Mutational analysis of a minibinder against a Photobacterium tautomerase domain protein

The target is a 4-oxalocrotonate tautomerase domain-containing protein from Photobacterium.

Target sequence: MPLIRIKSLPFAQEVSIPAALGVLSKTLAETSEIDLKHVMVTWDYLPPHHYAHNGRVVDCQPDRTHPLLVHLVAPNFNTEEQVATMLEVIADTLADILPVAKENIFINFSPAYSDGIYDAGHVVEWDD

Starting minibinder sequence: MSLEEEKEKLRKQLEKVIKESLDYAIKKGMTVEEAIKYGIRNLERFFMNNAKFNEELLDILFEHIRLFKKLVEKILG

Predicted complex (target, then binder):
């Protein structure tokens, strides 16, 4: 189960968020051998001027400042290598589909623990 | 344009992107890994710039991503 939360300022260029979410979800599922039904991705636009970076407050998402803020939650059974691969895939895909530089993407990973997730009507366990 | 016409248009466009991406990867002597990343980027960027979001059109994109990967492995692998 990866959960991916993305925050950005509005883009100056037209960007289809539904297409971006679809492409990112399927790319991650296929490259990480994850069942697509377990992939959750959300996008939140920050209002103009609601994001300071290096003390600067701007109205639209810049290419090389104010990194996209991405949070990845995934089960702790993923190895360090699997996590690194997911981080790279998310960053590469976002840079491919959005008018932002790959260097302008910040991703924070947080592990999820067995018995720490409620999903599909129950508390999920993956270690005994 | 009907959805079926959009699908066929997209298929032809993605086939062209595949051919151009593969030809360039060969010309530049890319590794298999480099060529796959390059072509996925080109296919995804093309989709984002030229196709409306529709789940069936997205499926077509991924059919072509898989095809491209197979061609790269066959030709450069």
């Amino acid at each position: 189960m990866p959960l991916i939360r993305i925050k950005s300022l509005p883009f100056a260029q037209e960007v289809s968020i539904p297409a971006a979410l679809g492409v990112l979800s399927k790319t991650l599922a296929e490259t990480s051998e994850i069942d697509l039904k377990h992939v959750m991705v959300t996008w939140d636009y920050l209002p103009p001027h609601h994001y300071a970076h290096n003390g600067r407050v701007v109205d639209c998402q810049p290419d090389r400042t104010h990194p996209l803020l991405v949070h990845l939650v995934a089960p702790n059974f993923n190895t360090e290598e699997q996590v690194a691969t997911m981080l790279e895939v998310i960053a590469d895909t976002l840079a491919d589909i959005l008018p932002v530089a790959k260097e302008n993407i910040f991703i924070n990973f947080s592990p999820a623990y067995s018995d720490g997730i409620y999903d599909a009507g129950h508390v999920v366990e993956w270690d005994d | 344009m009907s959805l079926e016409e959009e699908k066929e248009k997209l298929r032809k466009q993605l086939e062209k992107v595949i051919k151009e991406s593969l030809d360039y990867a060969i010309k530049k002597g890319m590794t298999v890994e480099e060529a796959i990343k390059y072509g996925i980027r080109n296919l995804e960027r093309f989709f984002m710039n030229n196709a409306k979001f529709n789940e069936e059109l997205l499926d077509i994109l991924f059919e072509h991503i898989r095809l491209f990967k197979k061609l790269v492995e066959k030709i450069l692998g």

All structures and effects on binding described here come from computational prediction, not from laboratory measurement.

1. The mutation A51→V, in a loop of the binder, is predicted to improve binding. Neither alanine nor valine makes steady contact with the target, so the interface offers no explanation. The branched side chain might influence how the loop settles, but this is conjecture. The V51 variant becomes the current lead.

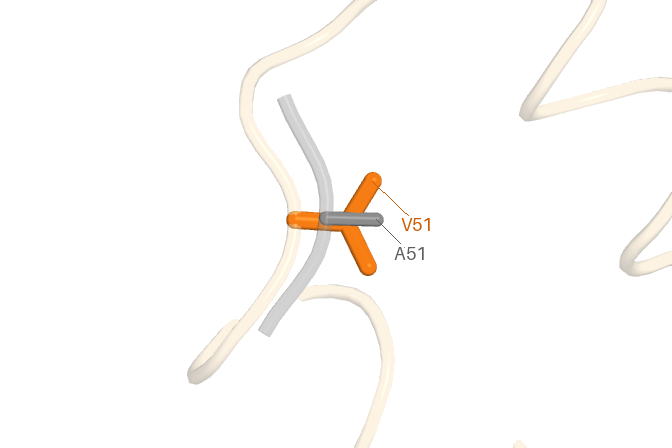
A51→V, with the old side chain in gray and the new one in orange; target residues are blue in these close-ups, but none is near enough to be drawn here. Each close-up shows one of several predicted models, with close polar atoms joined by dashes; the discussion ignores those that don't recur across predictions.

2. With F47→V in the binder's second helix and L58→F in its third, predicted binding is much weaker. In the current lead, F47 only grazes the target's A19 and V23, while L58 rests against G22, V23 and K26 on a target helix. The variant cannot be placed reliably on the target. Valine may be too short or phenylalanine too bulky, but the trial does not separate the two possibilities, and neither mutation is kept.

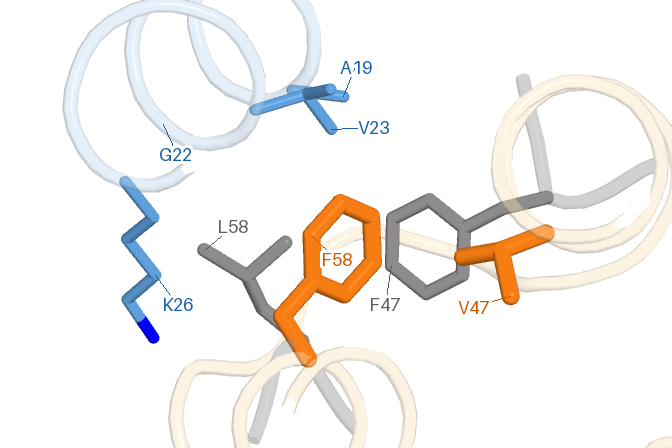
L58→F and F47→V beside target residues A19, G22, V23 and K26.

3. Combining M48→K with F62→W sharply decreases predicted affinity. The binder's M48, in the second helix, lies on a nonpolar patch formed by the target's A19, A20 and I97. F62, in the third helix, covers the target's V23, K26, T27 and E30. No dependable binding arrangement emerges for the variant. A charge on the nonpolar patch and a larger ring against the target helix are both plausible liabilities, and the pair is discarded.

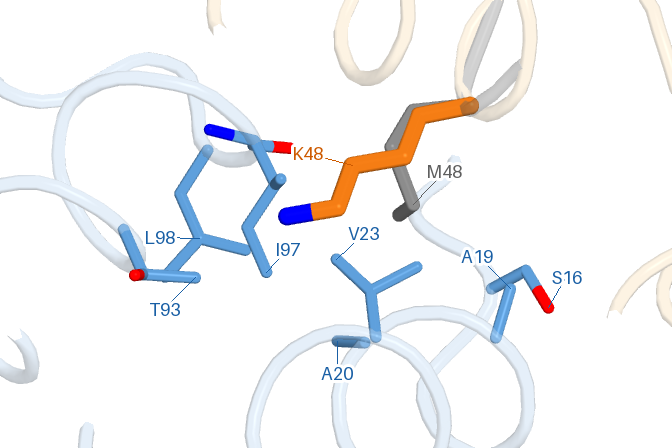
M48→K, overlaid on the earlier design's pose, with target residues including A19, A20 and I97.

4. The variant carrying R45→L, F53→L and R66→S is predicted to bind far worse. In the current lead, the binder's R45 lies against the target's D96 and hydrogen-bonds to its backbone, the loop residue F53 covers target P18 and A19, and R66 forms a salt bridge with target E30. Leucine cannot supply that hydrogen bond at position 45, and serine has no charge to pair with E30. However, the variant's position on the target is too uncertain to show which change matters, and the current lead stands.

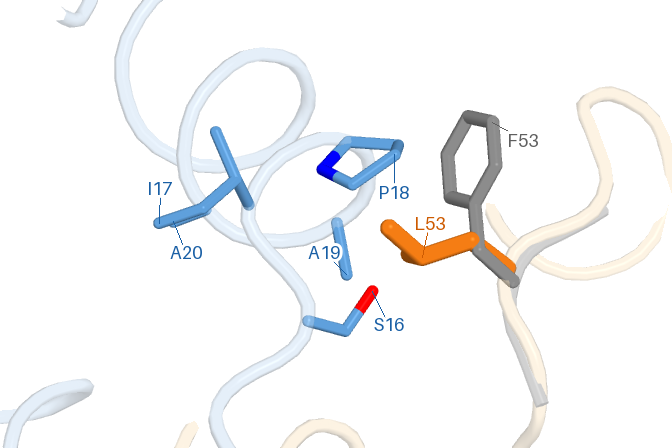
F53→L, superimposed on the earlier design's pose, near target residues S16 through A20.

5. On its own, L58→E causes a large decrease in predicted affinity. The binder's leucine touches the target's G22, V23 and K26. Glutamate still reaches G22 and K26, and even forms a salt bridge with the lysine, but it loses V23. The likely lesson is that this site needs a well-fitting nonpolar side chain, and that an ion pair does not repay the loss of hydrophobic contact. L58 is retained.

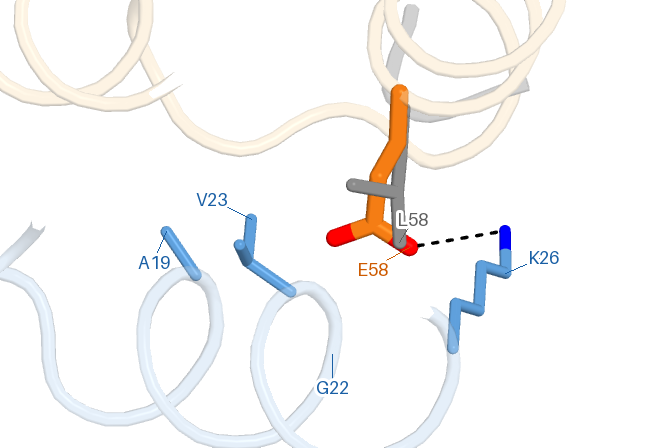
L58→E with target residues A19, G22, V23 and K26.

6. When E44→W, F53→W and F62→D are made together, predicted binding is far weaker. The binder's E44, in the second helix, contacts the target's V23 and I97 and hydrogen-bonds to T27, although it sits close to the like charge of D96. The mutations put a large ring there, enlarge the ring that covers target P18 and A19, and exchange F62 for a short acid near target E30. Crowding or repulsion could be responsible, but the prediction yields no trustworthy complex in which to check. All three are dropped.

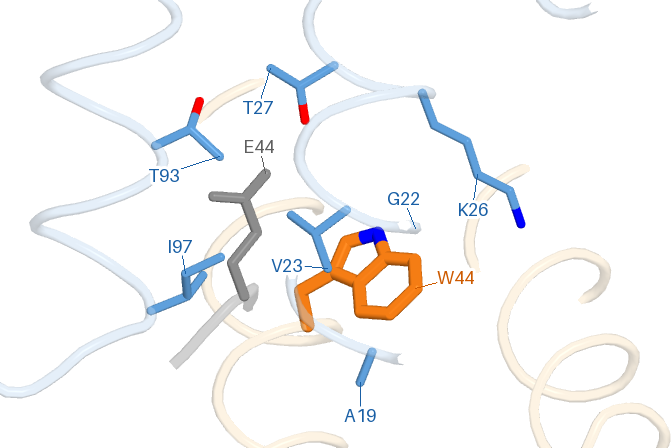
E44→W among target residues including V23, T27, T93 and I97.

7. The third-helix mutations L61→I and F62→H give a design that is predicted to bind much worse. The binder's L61 only brushes the target's V23, whereas F62 lies across the target helix from V23 to E30. Histidine is smaller and more polar than phenylalanine, and isoleucine, which branches close to the backbone, is less comfortable in a helix than leucine. Either could contribute, since the way this variant would dock remains unresolved. The current lead is unchanged.

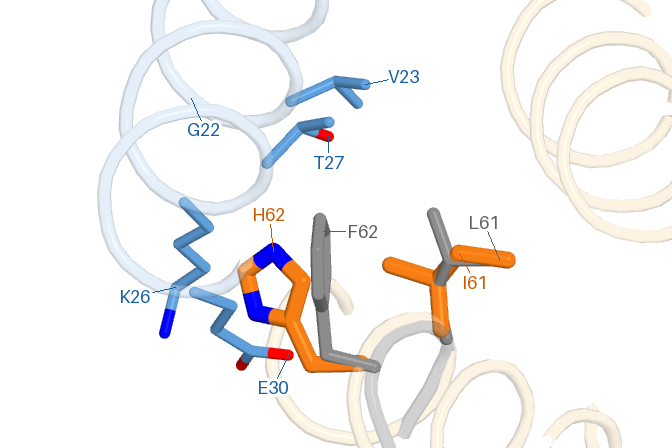
F62→H and L61→I, laid onto the earlier design's pose, facing target residues V23, K26, T27 and E30.

8. Predicted affinity falls steeply with R41→H and D59→N. In the binder's second helix, H41 keeps the arginine's contact with the target's D96 and adds a hydrogen bond to it, but the neighboring R45 loses its bond to the D96 backbone. In the third helix, the salt bridge from D59 to the target's K26 gives way to a neutral hydrogen bond from N59. Both mutations remove a charge that complements the target, which may explain the result, though their shares are unknown. Neither is carried forward.

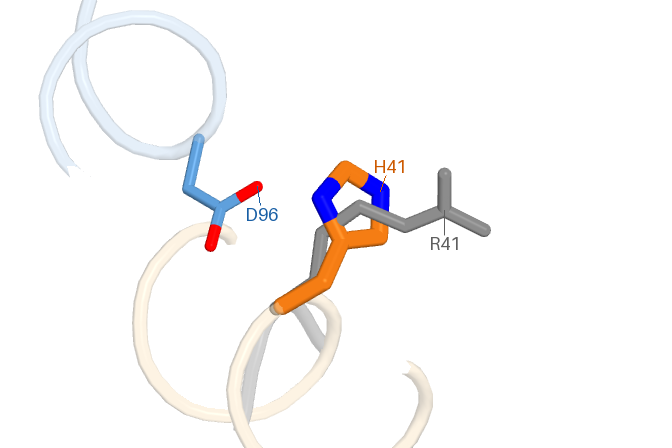
R41→H next to the target's D96.

9. The substitutions R41→K and F53→Y leave predicted binding about the same. The binder's K41 rests against the target's D96 as arginine does, and Y53 covers target P18 and A19 as phenylalanine does. Keeping a positive charge at the first site and a six-membered aromatic ring at the second appears to preserve what these positions provide. With no clear gain, the current lead keeps R41 and F53.

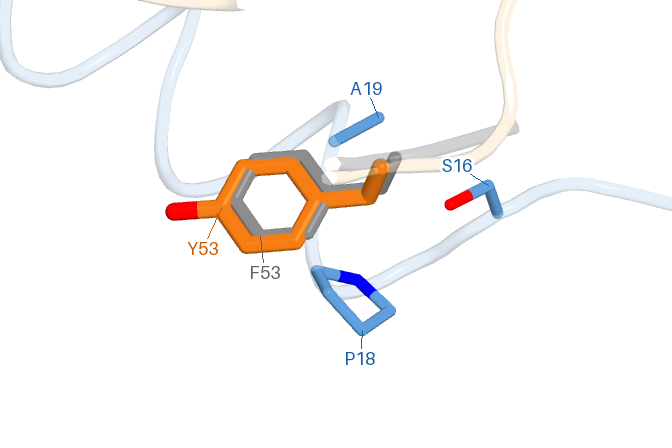
F53→Y beside target residues S16, P18 and A19.

10. With E44→R, F47→W and R66→Q, the design is predicted to bind better. The binder's R44 replaces the like-charge approach to the target's D96 with a salt bridge. It keeps the hydrogen bond to T27 and the contacts with V23 and I97, and also lies against T93 and D96. W47 settles onto the target's A19 and V23, which phenylalanine only skims, and hydrogen-bonds to the A19 backbone, as an indole NH can. In exchange, Q66 gives up the salt bridge to target E30 and scarcely reaches it, and the binder's R45 no longer lies against D96, though its backbone hydrogen bond remains. The gains at 44 and 47 plausibly outweigh these losses, but no single mutation can be credited here. All three enter the current lead.

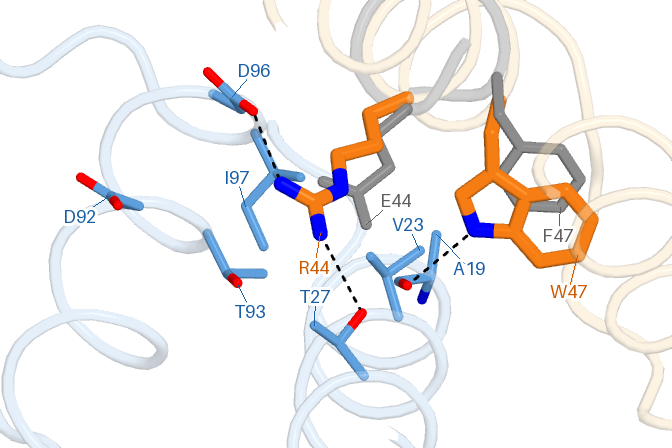
E44→R and F47→W with target residues including A19, V23, T27, D96 and I97.

11. Introducing R44→L and F62→R makes predicted binding much weaker. Leucine can reproduce neither the salt bridge from the binder's R44 to target D96 nor its hydrogen bond to T27. Arginine at 62 could in principle pair with the target's E30, but it also brings a positive charge toward K26 and removes a ring from V23. These explanations remain tentative because the variant has no well-defined placement. Both mutations are rejected.

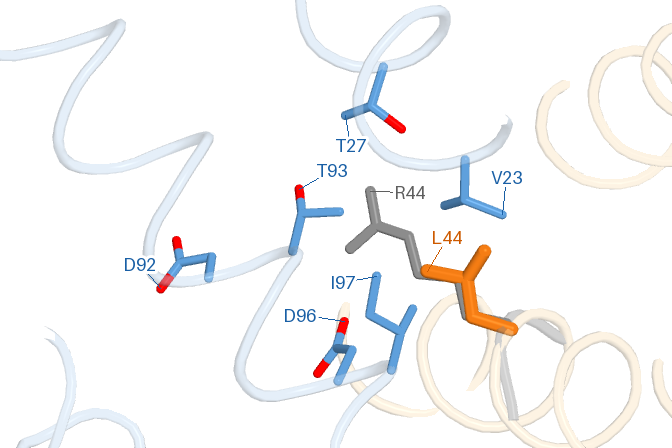
R44→L, overlaid on the earlier design's pose, near target residues V23, T27, T93, D96 and I97.

12. Predicted affinity decreases when R44→L is paired with W47→F. The binder's L44 holds on to the target's V23 and I97 but loses T27, T93 and D96. F47 returns to a glancing contact with target A19 and V23, without the backbone hydrogen bond. The binder's Q66 gains a hydrogen bond to target E30, apparently too little to compensate. The result is consistent with the polar groups of R44 and W47 adding something that nonpolar contact alone does not, and both residues stay.

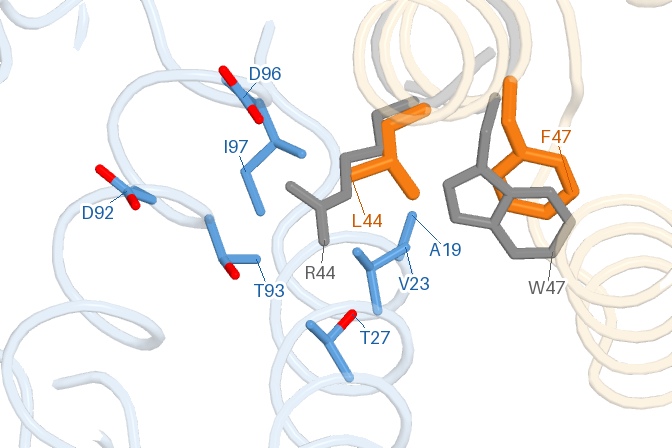
R44→L and W47→F with target residues including A19, V23, T27 and D96.

13. The double mutant F53→W and L58→W is predicted to bind far worse. Despite their size, both new side chains touch fewer target residues: W53 keeps P18 but loses A19, and W58 keeps G22 and K26 but loses V23. The binder's unchanged W47 also loses its hold on target A19 and V23, including the hydrogen bond. This suggests that the added bulk keeps the binder from seating closely against the target helix. The current lead remains in place.

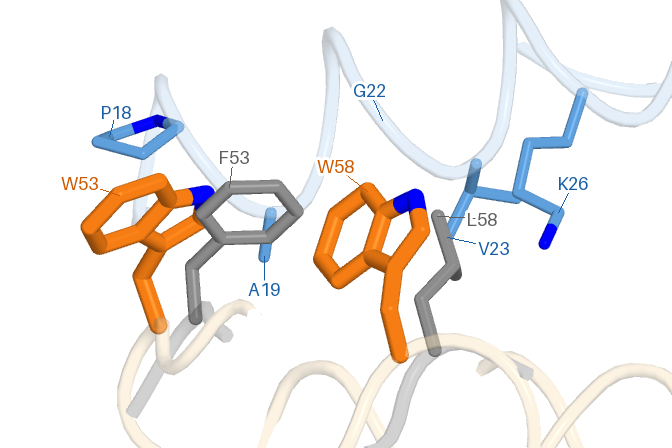
L58→W and F53→W along target residues P18, A19, G22, V23 and K26.

14. The single mutation R44→Q greatly decreases predicted affinity. The binder's glutamine still touches the target's V23 and I97, but the salt bridge to D96, the hydrogen bond to T27 and the contact with T93 all disappear. This trial isolates position 44 and suggests that arginine's reach and positive charge matter more than polarity alone. The contacts do not explain why the drop exceeds that in trial 12, where leucine touches the same target residues. R44 is kept.

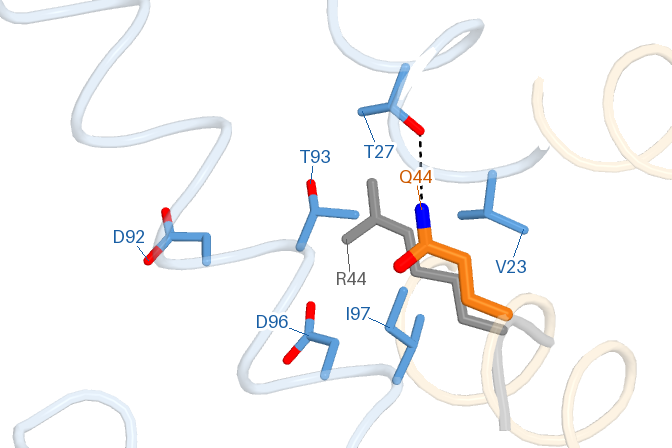
R44→Q among target residues including V23, T27, T93, D96 and I97.

15. For R44→E together with R45→H, predicted binding is far weaker. The first mutation puts an acid back near the target's D96, and the second shortens the binder side chain that hydrogen-bonds to the D96 backbone. The variant finds no reliable orientation on the target. Removing neighboring positive charges beside an aspartate is a reasonable explanation, but earlier designs do form a defined complex with E44, so that glutamate may not be the whole cause. The pair is set aside.

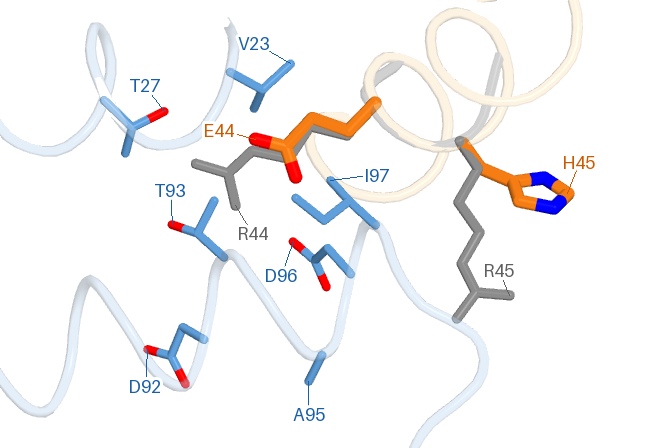
R44→E and R45→H, laid onto the earlier design's pose, near target residues including T27, D96 and I97.

16. The combination of R44→Q, F62→M and K74→E is predicted to bind much worse. The binder's Q44 again touches only the target's V23 and I97. M62 contacts target K26 but gives up V23, T27 and E30, while position 74, in the third helix, has no lasting target contact before or after. Elsewhere in the binder, W47 loses its contact and hydrogen bond with target A19, and Q66 gains a hydrogen bond to E30. Because R44→Q causes a large predicted loss by itself, this trial says little about the other two mutations. The variant is not adopted.

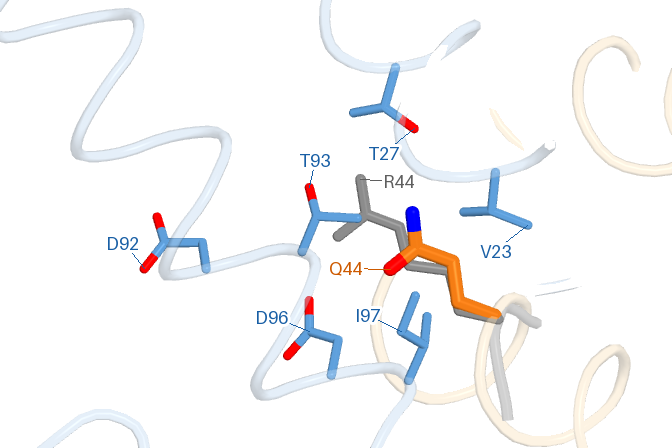
R44→Q with target residues including T27, T93, D96 and I97.

17. Predicted affinity increases with D23→E and F62→M. The binder's position 23 lies in its first helix and makes no steady target contact as either acid. M62 touches only the target's K26, where phenylalanine also covers V23, T27 and E30, and the binder's Q66 now hydrogen-bonds to E30. The flexible methionine may leave room for that bond, or glutamate may stabilize the first helix better than aspartate. The contacts do not settle the matter, since the same Q66 bond appears in variants with weaker predicted binding. Both mutations join the current lead.

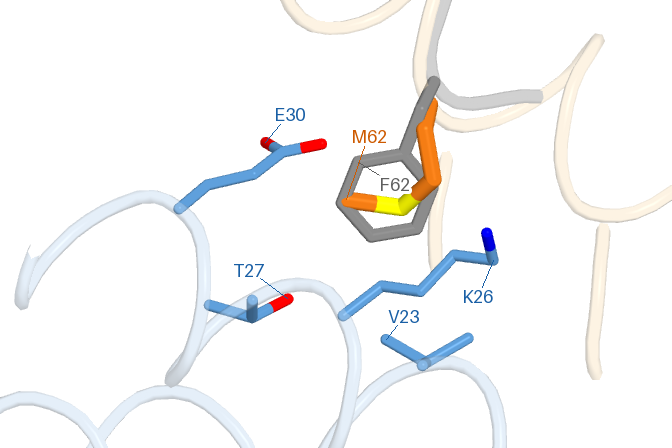
F62→M facing target residues V23, K26, T27 and E30.

18. With L58→F as the only mutation, predicted binding is much weaker. The binder's leucine fits against the target's G22, V23 and K26, whereas the phenylalanine variant has no credible docking arrangement. Phenylalanine is also hydrophobic, so shape is the likelier problem. Taken with the glutamate and tryptophan variants, which both lose V23, this points to a site that suits a compact aliphatic side chain. L58 stays.

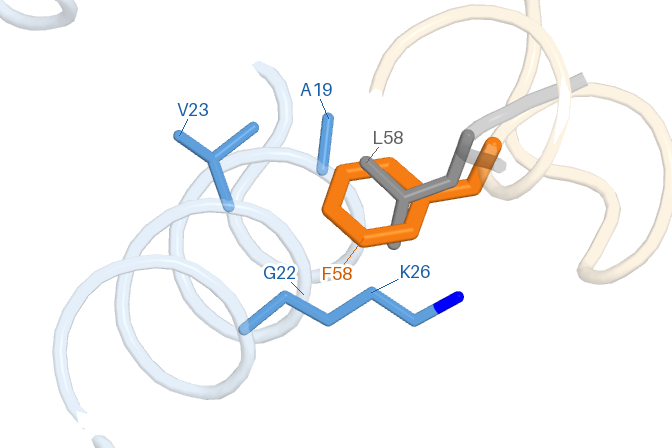
L58→F beside target residues A19, G22, V23 and K26.

19. Mutating W47→M and L61→I produces a large decrease in predicted affinity. The binder's M47 still touches the target's V23 but loses A19 and the hydrogen bond to its backbone. I61 loses even the faint contact that leucine makes with V23. A new contact between the binder's M48 and the target's loop residue S16 does not offset these changes. Loss of the indole is a plausible cause, although the isoleucine may also contribute, and neither mutation is retained.

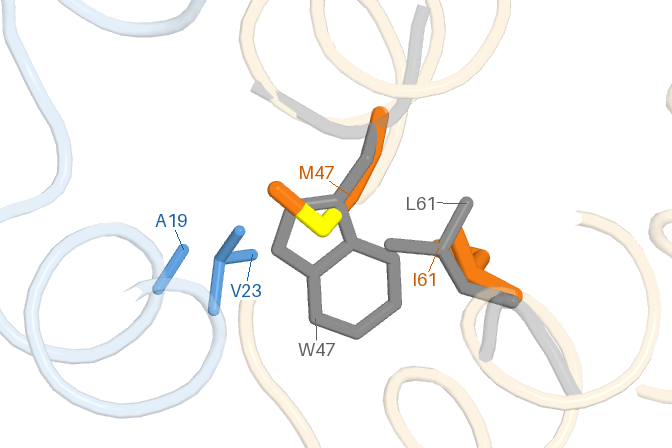
W47→M and L61→I with target residues A19 and V23.

The best design overall is the one from trial 17. It carries D23→E, E44→R, F47→W, A51→V, F62→M and R66→Q, and it is predicted to bind far better than the starting design, through a confidently modelled interface.

Final sequence: MSLEEEKEKLRKQLEKVIKESLEYAIKKGMTVEEAIKYGIRNLRRFWMNNVKFNEELLDILMEHIQLFKKLVEKILG

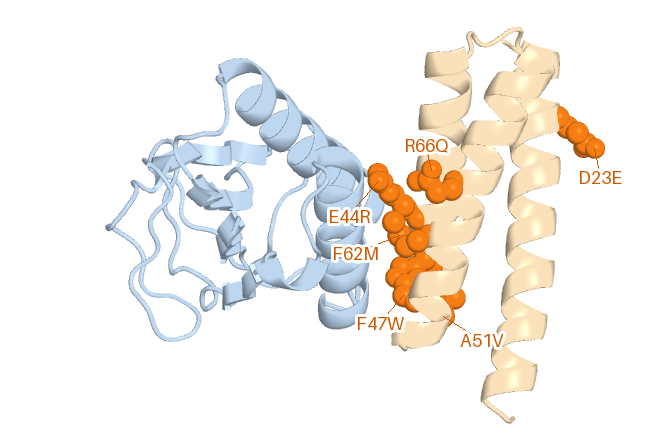
The final complex, with the target in pale blue, the binder in pale orange and the side chains that differ from the starting design as orange spheres.

Against this target, the predictions favor a binder that covers the nonpolar surface around A19, G22, V23 and I97 while complementing the nearby charges of D96 and K26. The clearest evidence concerns binder positions 44 and 58, each of which is tested alone. Position 44 favors arginine, which lies along the target's V23, T93 and I97 and bonds to T27 and D96. Position 58 favors leucine, fitted against the target's G22, V23 and K26.

The other preferences rest on combined mutations and are less certain. The predictions favor tryptophan at binder position 47, covering target A19 and V23 and bonding to the A19 backbone, with methionine at 48 on the A19, A20 and I97 patch. Phenylalanine or tyrosine suits position 53, over target P18 and A19. Around these, the best design keeps the basic R41 and R45 toward the target's D96 and the acidic D59 toward K26. Methionine at 62 and glutamine at 66 appear sufficient at the E30 end of the site.

The predictions argue against an acid or an aromatic ring at binder position 58 and against shorter neutral or acidic replacements for R44. More tentatively, they disfavor smaller side chains at 47, tryptophan at 53, isoleucine at 61, and charged residues at 48 or 62. They also warn against judging a mutation by one new interaction, since an added salt bridge or hydrogen bond can accompany much weaker predicted binding when existing contacts are lost.